Mutations in a nanobody designed against a bacterial DUF559 protein

The target is a bacterial DUF559 domain-containing protein, possibly one domain of it.

Target sequence: MSRLASQFERLWALHRGPALTKEVTFYPGRRFRFDYAHQAINGFKAAIELDGGVFVGGRHSRGMGQVRDAEKGRLAAYSGWNVIHFTSKCLTLENIKQAVEWFWKKIKERA

Starting nanobody, numbered sequentially along the chain: DVQLVESGGGLVQPGGSLRLSCAASESVADAPQNAWYRQGPGEQRELVAVIIFDDTIQYADSVKGRFTISRDNAKNMVYLLMSNLRPEDTAVYYCNRGIGTPWGQGTQVTVSS

All structures and binding outcomes are computed predictions, untested by experiment.

The first design combines p.Ala29Val in CDR1 with p.Asp54Lys in CDR2. Ala29 grazes the target's Arg16, and Asp54 forms a salt bridge with its Lys108. Predicted binding deteriorates, and the variant cannot be placed reliably. Repulsion between the two lysines is plausible, although the valine may contribute.

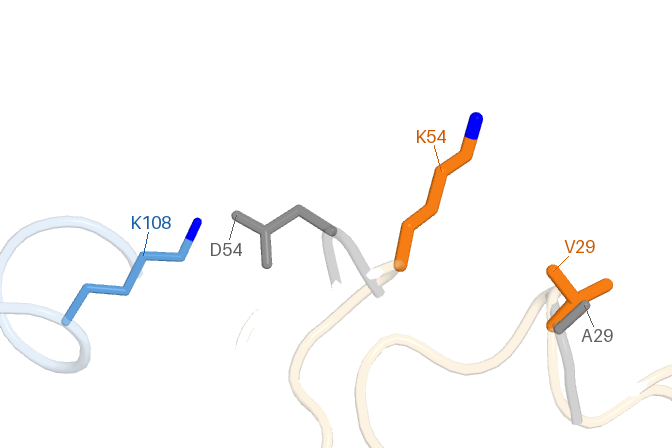
The p.Asp54Lys, p.Ala29Val variant is laid onto the earlier pose near target Lys108, with old side chains gray, new ones orange and target residues blue. Throughout, dashed lines are the polar contacts of just the one model drawn; the text follows the consensus of the predictions, so the two can differ.

The next design pairs p.Asp30Ser with p.Ile52Leu. Asp30 in CDR1 brushes target Arg16, while Ile52 in CDR2 rests against Trp104 and Lys108 on a target helix. Under these mutations, predicted affinity goes down. No dependable pose emerges, and this pair alone cannot show which mutation is responsible.

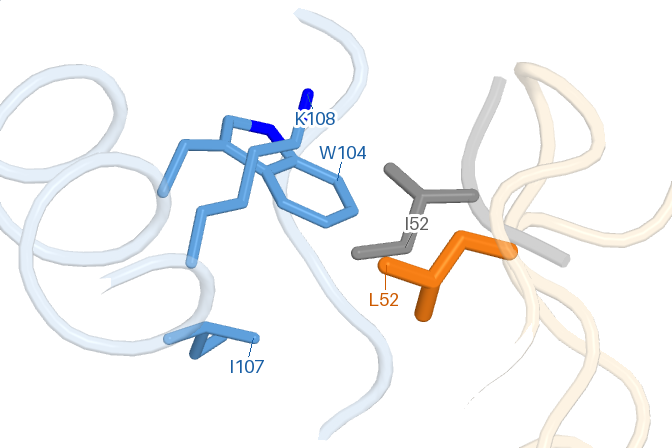
The p.Ile52Leu site is shown with target Trp104, Ile107 and Lys108.

The mutation p.Ile52Leu then appears alone, replacing the same contact with target Trp104 and Lys108. The modelled complex binds less tightly than the running best, still the starting nanobody, and its pose is uncertain. Leucine matches isoleucine in size but branches farther from the backbone, so shape apparently matters here as well as hydrophobicity.

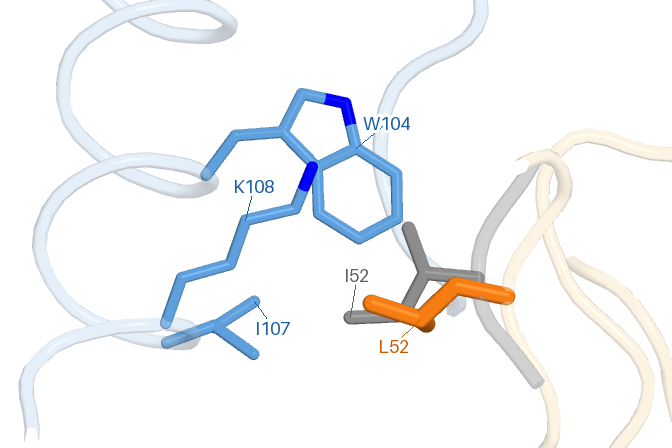
The single mutation p.Ile52Leu is shown with target Trp104, Ile107 and Lys108.

Another design joins p.Phe53Leu in CDR2 to p.Gly98Leu in CDR3. Phe53 lies against target Arg16 and Trp104, and Gly98 just reaches target Ala19. Given these mutations, binding is expected to diminish. Without a trustworthy pose, either the lost aromatic ring or the added bulk at 98 could explain it.

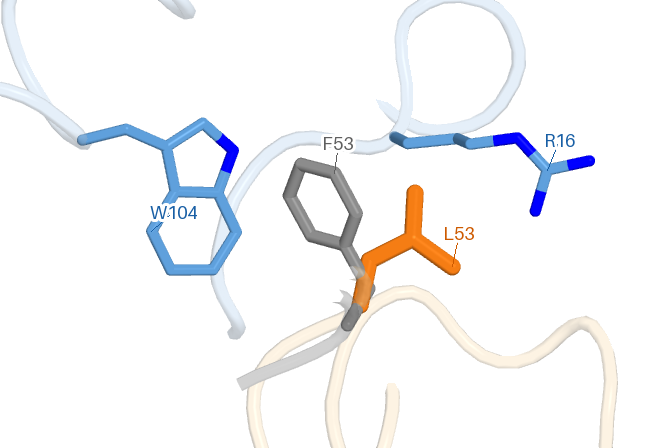
The p.Phe53Leu site is shown with target Arg16 and Trp104.

The mutations p.Val50Pro and p.Ile99Leu follow. Val50 in CDR2 skims target Ile41, and Ile99 in CDR3 sits against target Glu9, Leu20 and Tyr36. The predicted outcome is little change in affinity, and the running best stands. Pro50 settles against Ile41, while Leu99 keeps the old partners and adds target Phe8, Trp12 and Lys22. This largely hydrophobic patch seems to accept either isomer.

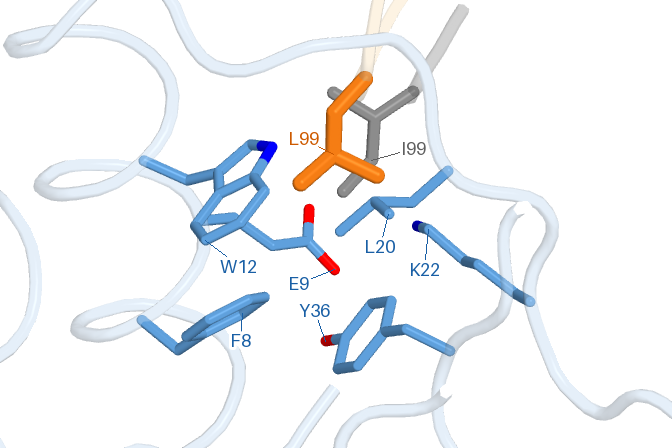
The p.Ile99Leu site is shown with target Phe8, Glu9, Trp12, Leu20, Lys22 and Tyr36.

The single mutation p.Thr56Ile alters a CDR2 residue in marginal contact with target Lys108. With it in place, predicted binding falls, and no reliable pose remains. So faint a contact hardly explains the loss; a small polar residue may suit this edge better.

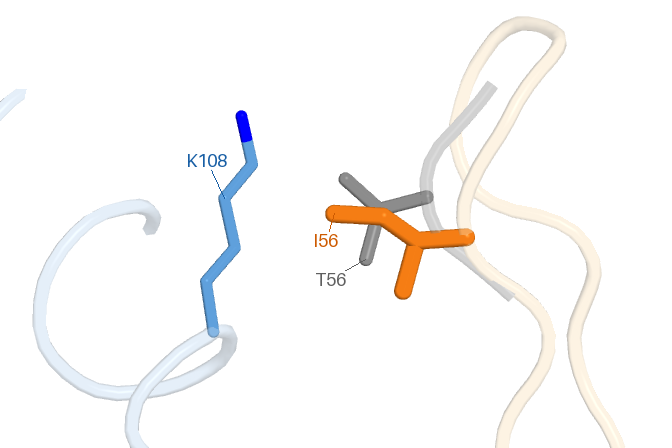
The p.Thr56Ile site is shown with target Lys108.

In the next design, p.Pro32Thr in CDR1 accompanies p.Phe53Thr. Both original residues lean on target Arg16, and Phe53 also meets Trp104. The prediction is that binding deteriorates, with the pose left unresolved. Losing proline's rigidity, phenylalanine's broad face or both may loosen the fit around Arg16.

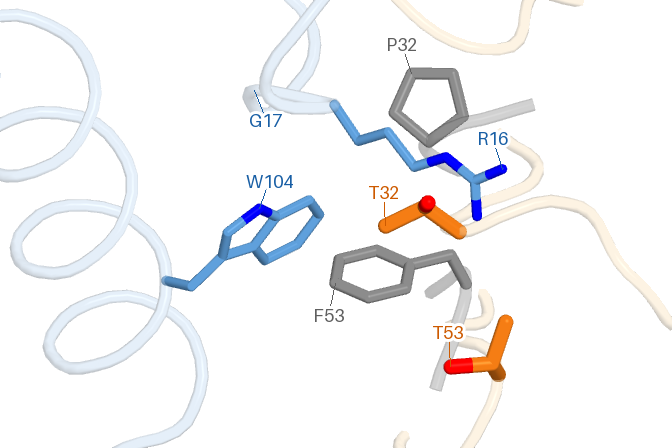
The p.Pro32Thr and p.Phe53Thr sites are shown with target Arg16, Gly17 and Trp104.

The pair p.Asp30Asn and p.Gly98Asp changes residues that only graze target Arg16 and Ala19, respectively. Under this pair, predicted affinity goes up, and the design becomes the running best. Asn30 and the binder's Ala31 both gain backbone hydrogen bonds to Arg16, while Asp98 stays in slight contact with Ala19. A better-seated CDR1 is a plausible cause, though neither mutation is isolated.

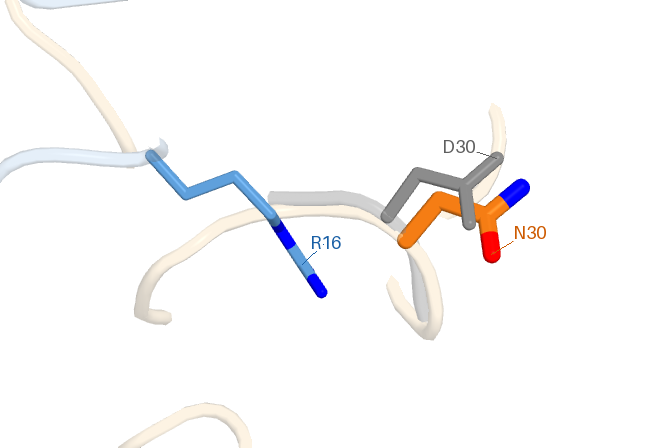
The p.Asp30Asn site is shown with target Arg16.

On this background come p.Phe53Ser and p.Thr56Leu. Phe53 rests on target Trp104, and Thr56 now has no persistent partner. The modelled complex binds far less tightly than the running best and has no credible pose. Serine cannot cover tryptophan as a phenyl ring does, and leucine repeats the hydrophobic change already disfavored at 56.

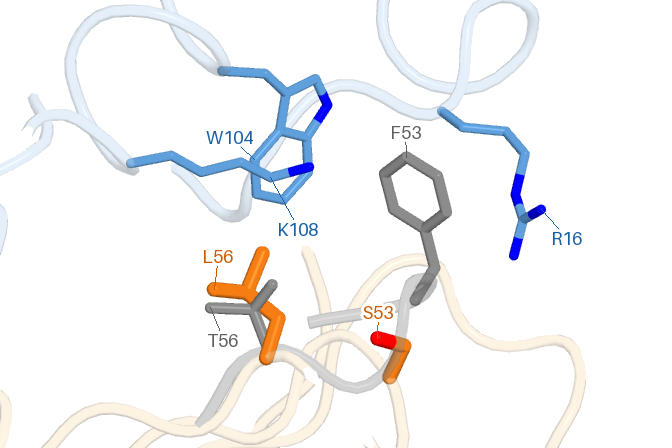
The p.Phe53Ser, p.Thr56Leu variant is laid onto the earlier pose with target Arg16, Trp104 and Lys108.

Next, p.Pro32Trp and p.Phe53Asp replace the binder's contacts with target Arg16 and Trp104, respectively. Given these mutations, expected binding is greatly diminished, and the nanobody cannot be positioned with confidence. Tryptophan may crowd the space that proline fills, while aspartate puts a charge where a nonpolar ring lay.

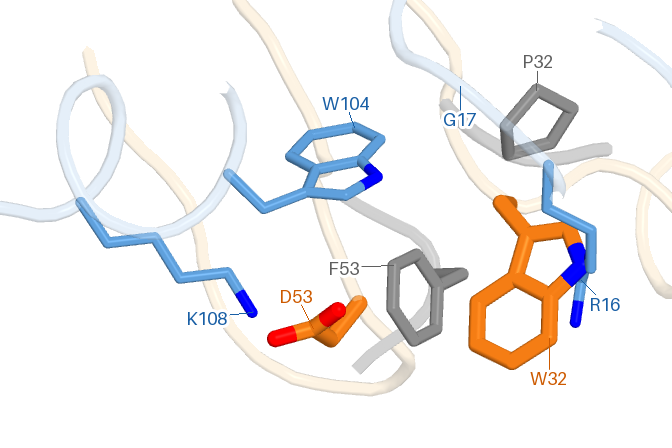
The p.Pro32Trp, p.Phe53Asp variant is laid onto the earlier pose with target Arg16, Gly17, Trp104 and Lys108.

The design with p.Gln33Met and p.Gln58Tyr changes two glutamines. Gln33 in CDR1 lies against target Ala19, and Gln58 in CDR2 hydrogen-bonds to the backbone of target Ile107. The predicted outcome is a large loss of affinity, with no settled pose. Methionine lacks the polar amide, and tyrosine probably cannot reproduce the geometry of the hydrogen bond; either could matter.

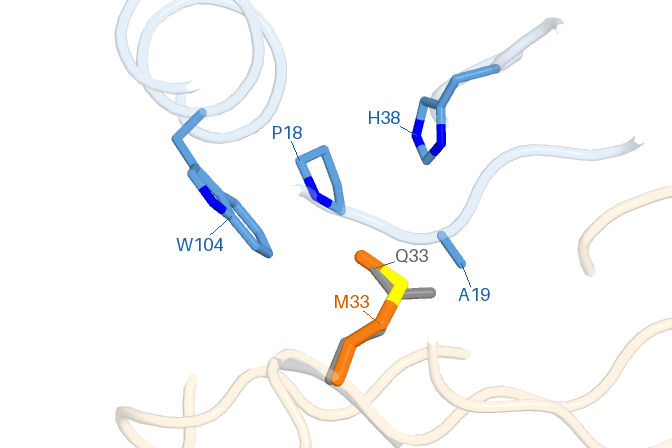
The p.Gln33Met site is shown with target Pro18, Ala19, His38 and Trp104.

The mutations p.Ala29Phe and p.Asp54Glu revisit the light touch on target Arg16 and the salt bridge to target Lys108. With both in place, predicted binding rises, and both pass into the running best. Phe29 still only brushes Arg16, Glu54 holds no steady contact, and the binder's Gln33 now reaches target Trp104. The salt bridge thus appears dispensable, though the contacts do not clearly explain the gain.

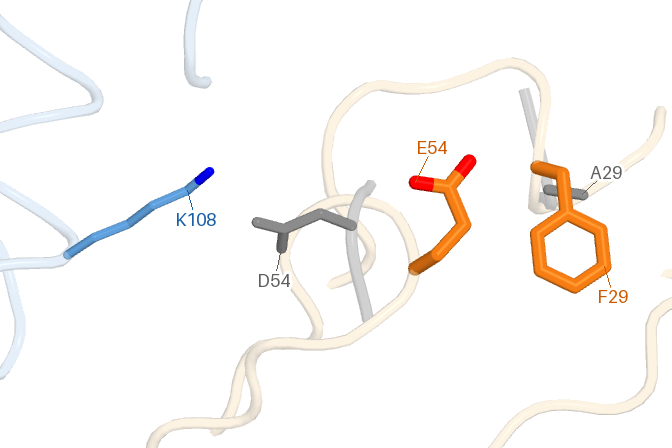
The p.Ala29Phe and p.Asp54Glu sites are shown with target Lys108.

Next come p.Gln58Trp and p.Ile99Ser. Gln58 bonds to the backbone of target Ile107, and Ile99 now nestles among target Glu9, Trp12, Ala13, Leu20 and Tyr36. Predicted binding deteriorates sharply, leaving no reliable pose. Serine probably leaves the hydrophobic patch underfilled, and tryptophan may disrupt the hydrogen bond, but the effects cannot be separated.

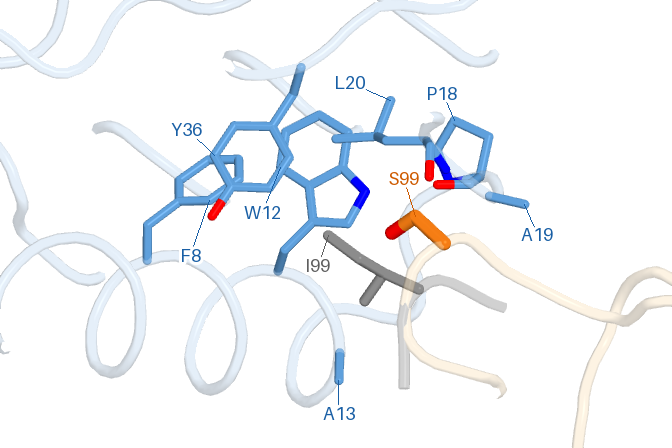
The variant carrying p.Ile99Ser is laid onto the earlier pose with target Phe8, Trp12, Ala13, Pro18, Ala19, Leu20 and Tyr36.

The pair p.Ile52Tyr and p.Phe53Ser alters neighbors that both contact target Trp104, with Ile52 also meeting Lys108. Under these mutations, predicted affinity goes down steeply, and the pose is uncertain. Tyrosine may be too large for position 52, and a ring there apparently does not make up for the one removed at 53.

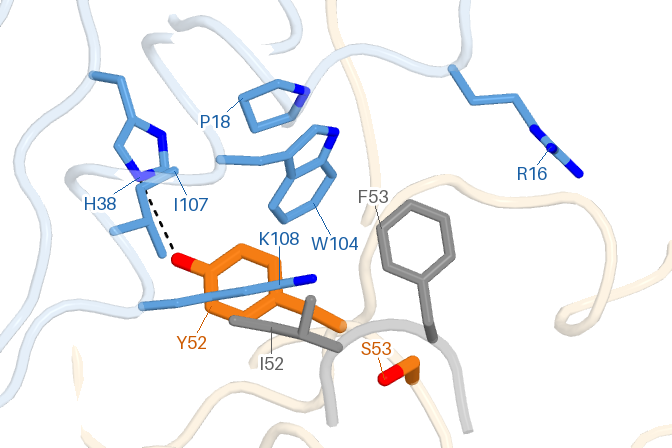
The p.Ile52Tyr and p.Phe53Ser sites are shown with target Arg16, Pro18, His38, Trp104, Ile107 and Lys108.

The single mutation p.Gly100Arg adds a side chain at a CDR3 position with no lasting target contact. The modelled complex binds more tightly than the running best and replaces it. Arg100 lies against Ala13 on a target helix, and the binder's Gln33 gains a hydrogen bond to the backbone of target Ala19. The arginine's aliphatic stem probably supplies packing that glycine cannot.

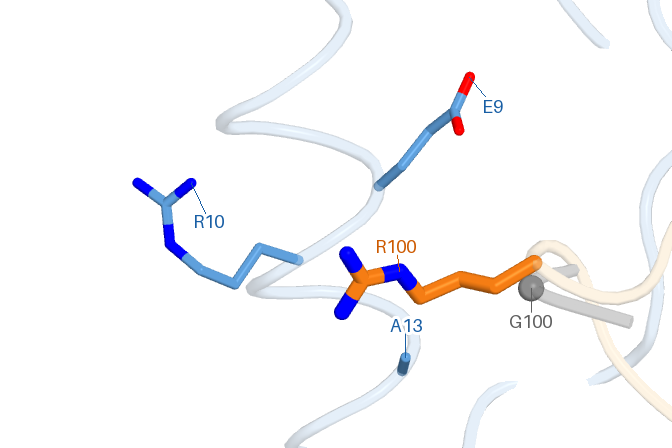
The p.Gly100Arg site is shown with target Glu9, Arg10 and Ala13.

The following design combines p.Ile52Tyr with p.Phe53Lys. Both original residues rest on target Trp104, and Phe53 also meets Arg16. Given this pair, expected binding is much diminished, with no dependable placement. Besides possible crowding by tyrosine, lysine brings a positive charge near the target's Arg16 and Lys108.

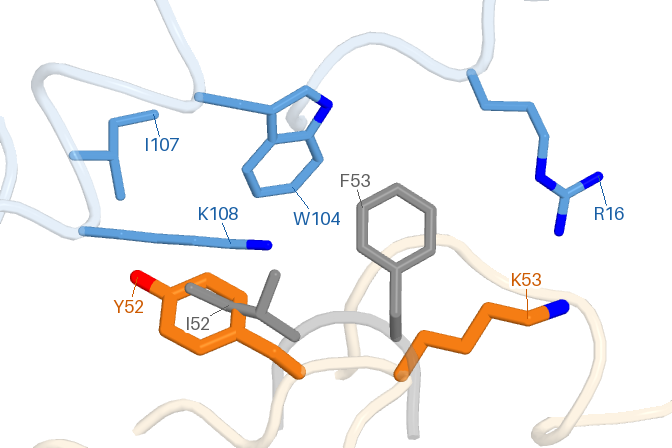
The p.Ile52Tyr and p.Phe53Lys sites are shown with target Arg16, Trp104, Ile107 and Lys108.

The mutations p.Tyr59Leu in CDR2 and p.Arg100Leu replace a glancing contact with target Ile41 and the packing against target Ala13. The predicted outcome is essentially unchanged affinity, so the running best is kept. Leu59 still skims Ile41, and Leu100 meets Ala13 and target Glu9. This suggests that position 100 benefits from a side chain that packs, whether or not it is charged.

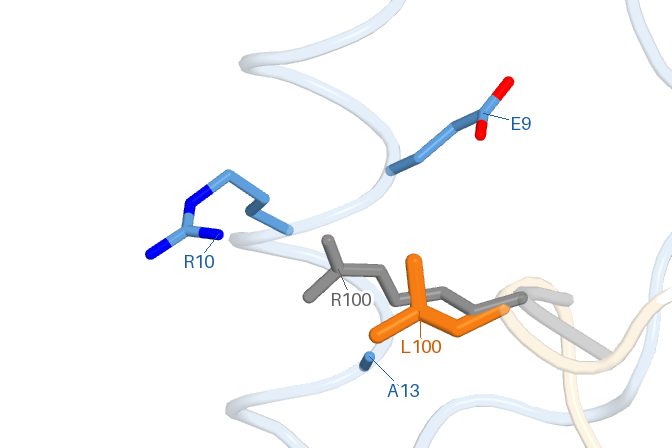
The p.Arg100Leu site is shown with target Glu9, Arg10 and Ala13.

Another design couples p.Ile52Val with p.Asn96Trp. Ile52 lies against target Trp104, and Asn96 in CDR3 just reaches target Ala19. With these in place, predicted binding falls markedly, and no convincing pose is found. Valine may be too short to reach Trp104 well, or tryptophan too bulky beside the target loop.

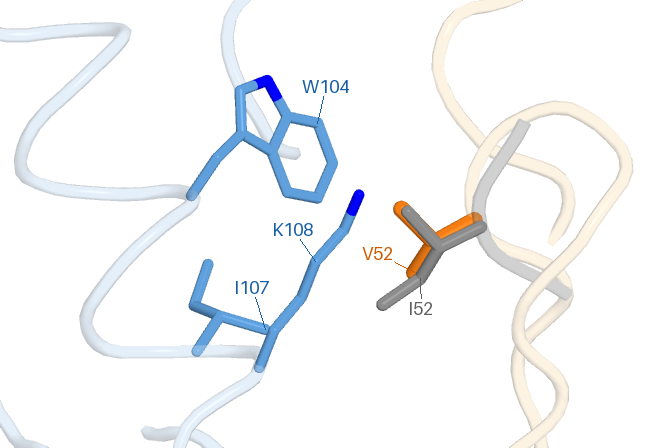
The p.Ile52Val site is shown with target Trp104, Ile107 and Lys108.

The pair p.Phe53Leu and p.Tyr59Ala removes the ring against target Arg16 and Trp104 and the ring grazing target Ile41. Binding is predicted to deteriorate. Leu53 loses both partners and merely brushes target Lys108, while Ala59 keeps a faint contact with Ile41. The binder's Asn30 regains a backbone hydrogen bond to Arg16, but the lost aromatic packing at 53 probably outweighs it.

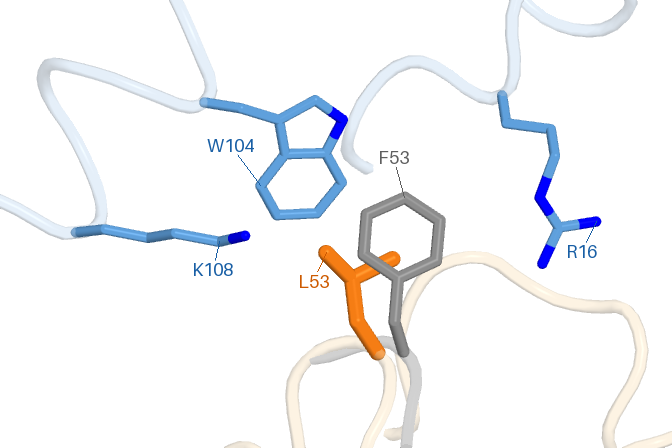
The p.Phe53Leu site is shown with target Arg16, Trp104 and Lys108.

The best design overall carries p.Ala29Phe, p.Asp30Asn, p.Asp54Glu, p.Gly98Asp and p.Gly100Arg. Its predicted binding is far better than that of the starting nanobody, although the modelled interface is only moderately certain.

Final sequence: DVQLVESGGGLVQPGGSLRLSCAASESVFNAPQNAWYRQGPGEQRELVAVIIFEDTIQYADSVKGRFTISRDNAKNMVYLLMSNLRPEDTAVYYCNRDIRTPWGQGTQVTVSS

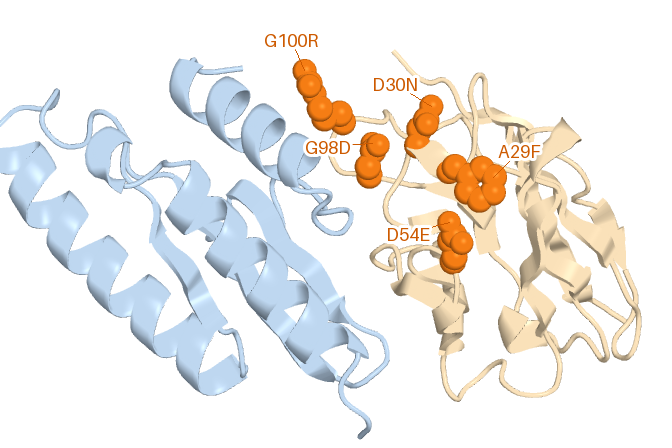
The final complex is shown with the target pale blue, the binder pale orange and side chains that differ from the start as orange spheres.

Against this target, the predictions favor a binder that covers Trp104 and Arg16 with closely fitted nonpolar side chains: proline at 32, isoleucine at 52 and phenylalanine at 53. They also favor isoleucine or leucine at 99, in the patch around the target's Trp12, Leu20 and Tyr36, and a side chain such as arginine or leucine at 100 to reach its Ala13. The polar anchors are backbone hydrogen bonds from binder Phe29 and Ala31 to target Arg16, and bonds from Gln33 and Gln58 to the target backbone at Ala19 and Ile107. In the framework, Leu47 rests against target Ile41 and Gln44 hydrogen-bonds to target Thr25, though neither is varied.

The predictions disfavor even a conservative change at binder position 52, and a larger hydrophobic residue at 56. On the weaker evidence of paired mutations, they also argue against losing the ring at 53, replacing Pro32, Gln33 or Gln58, placing a small polar residue at 99, adding bulk at 96, and setting lysine at 54 opposite the target's Lys108.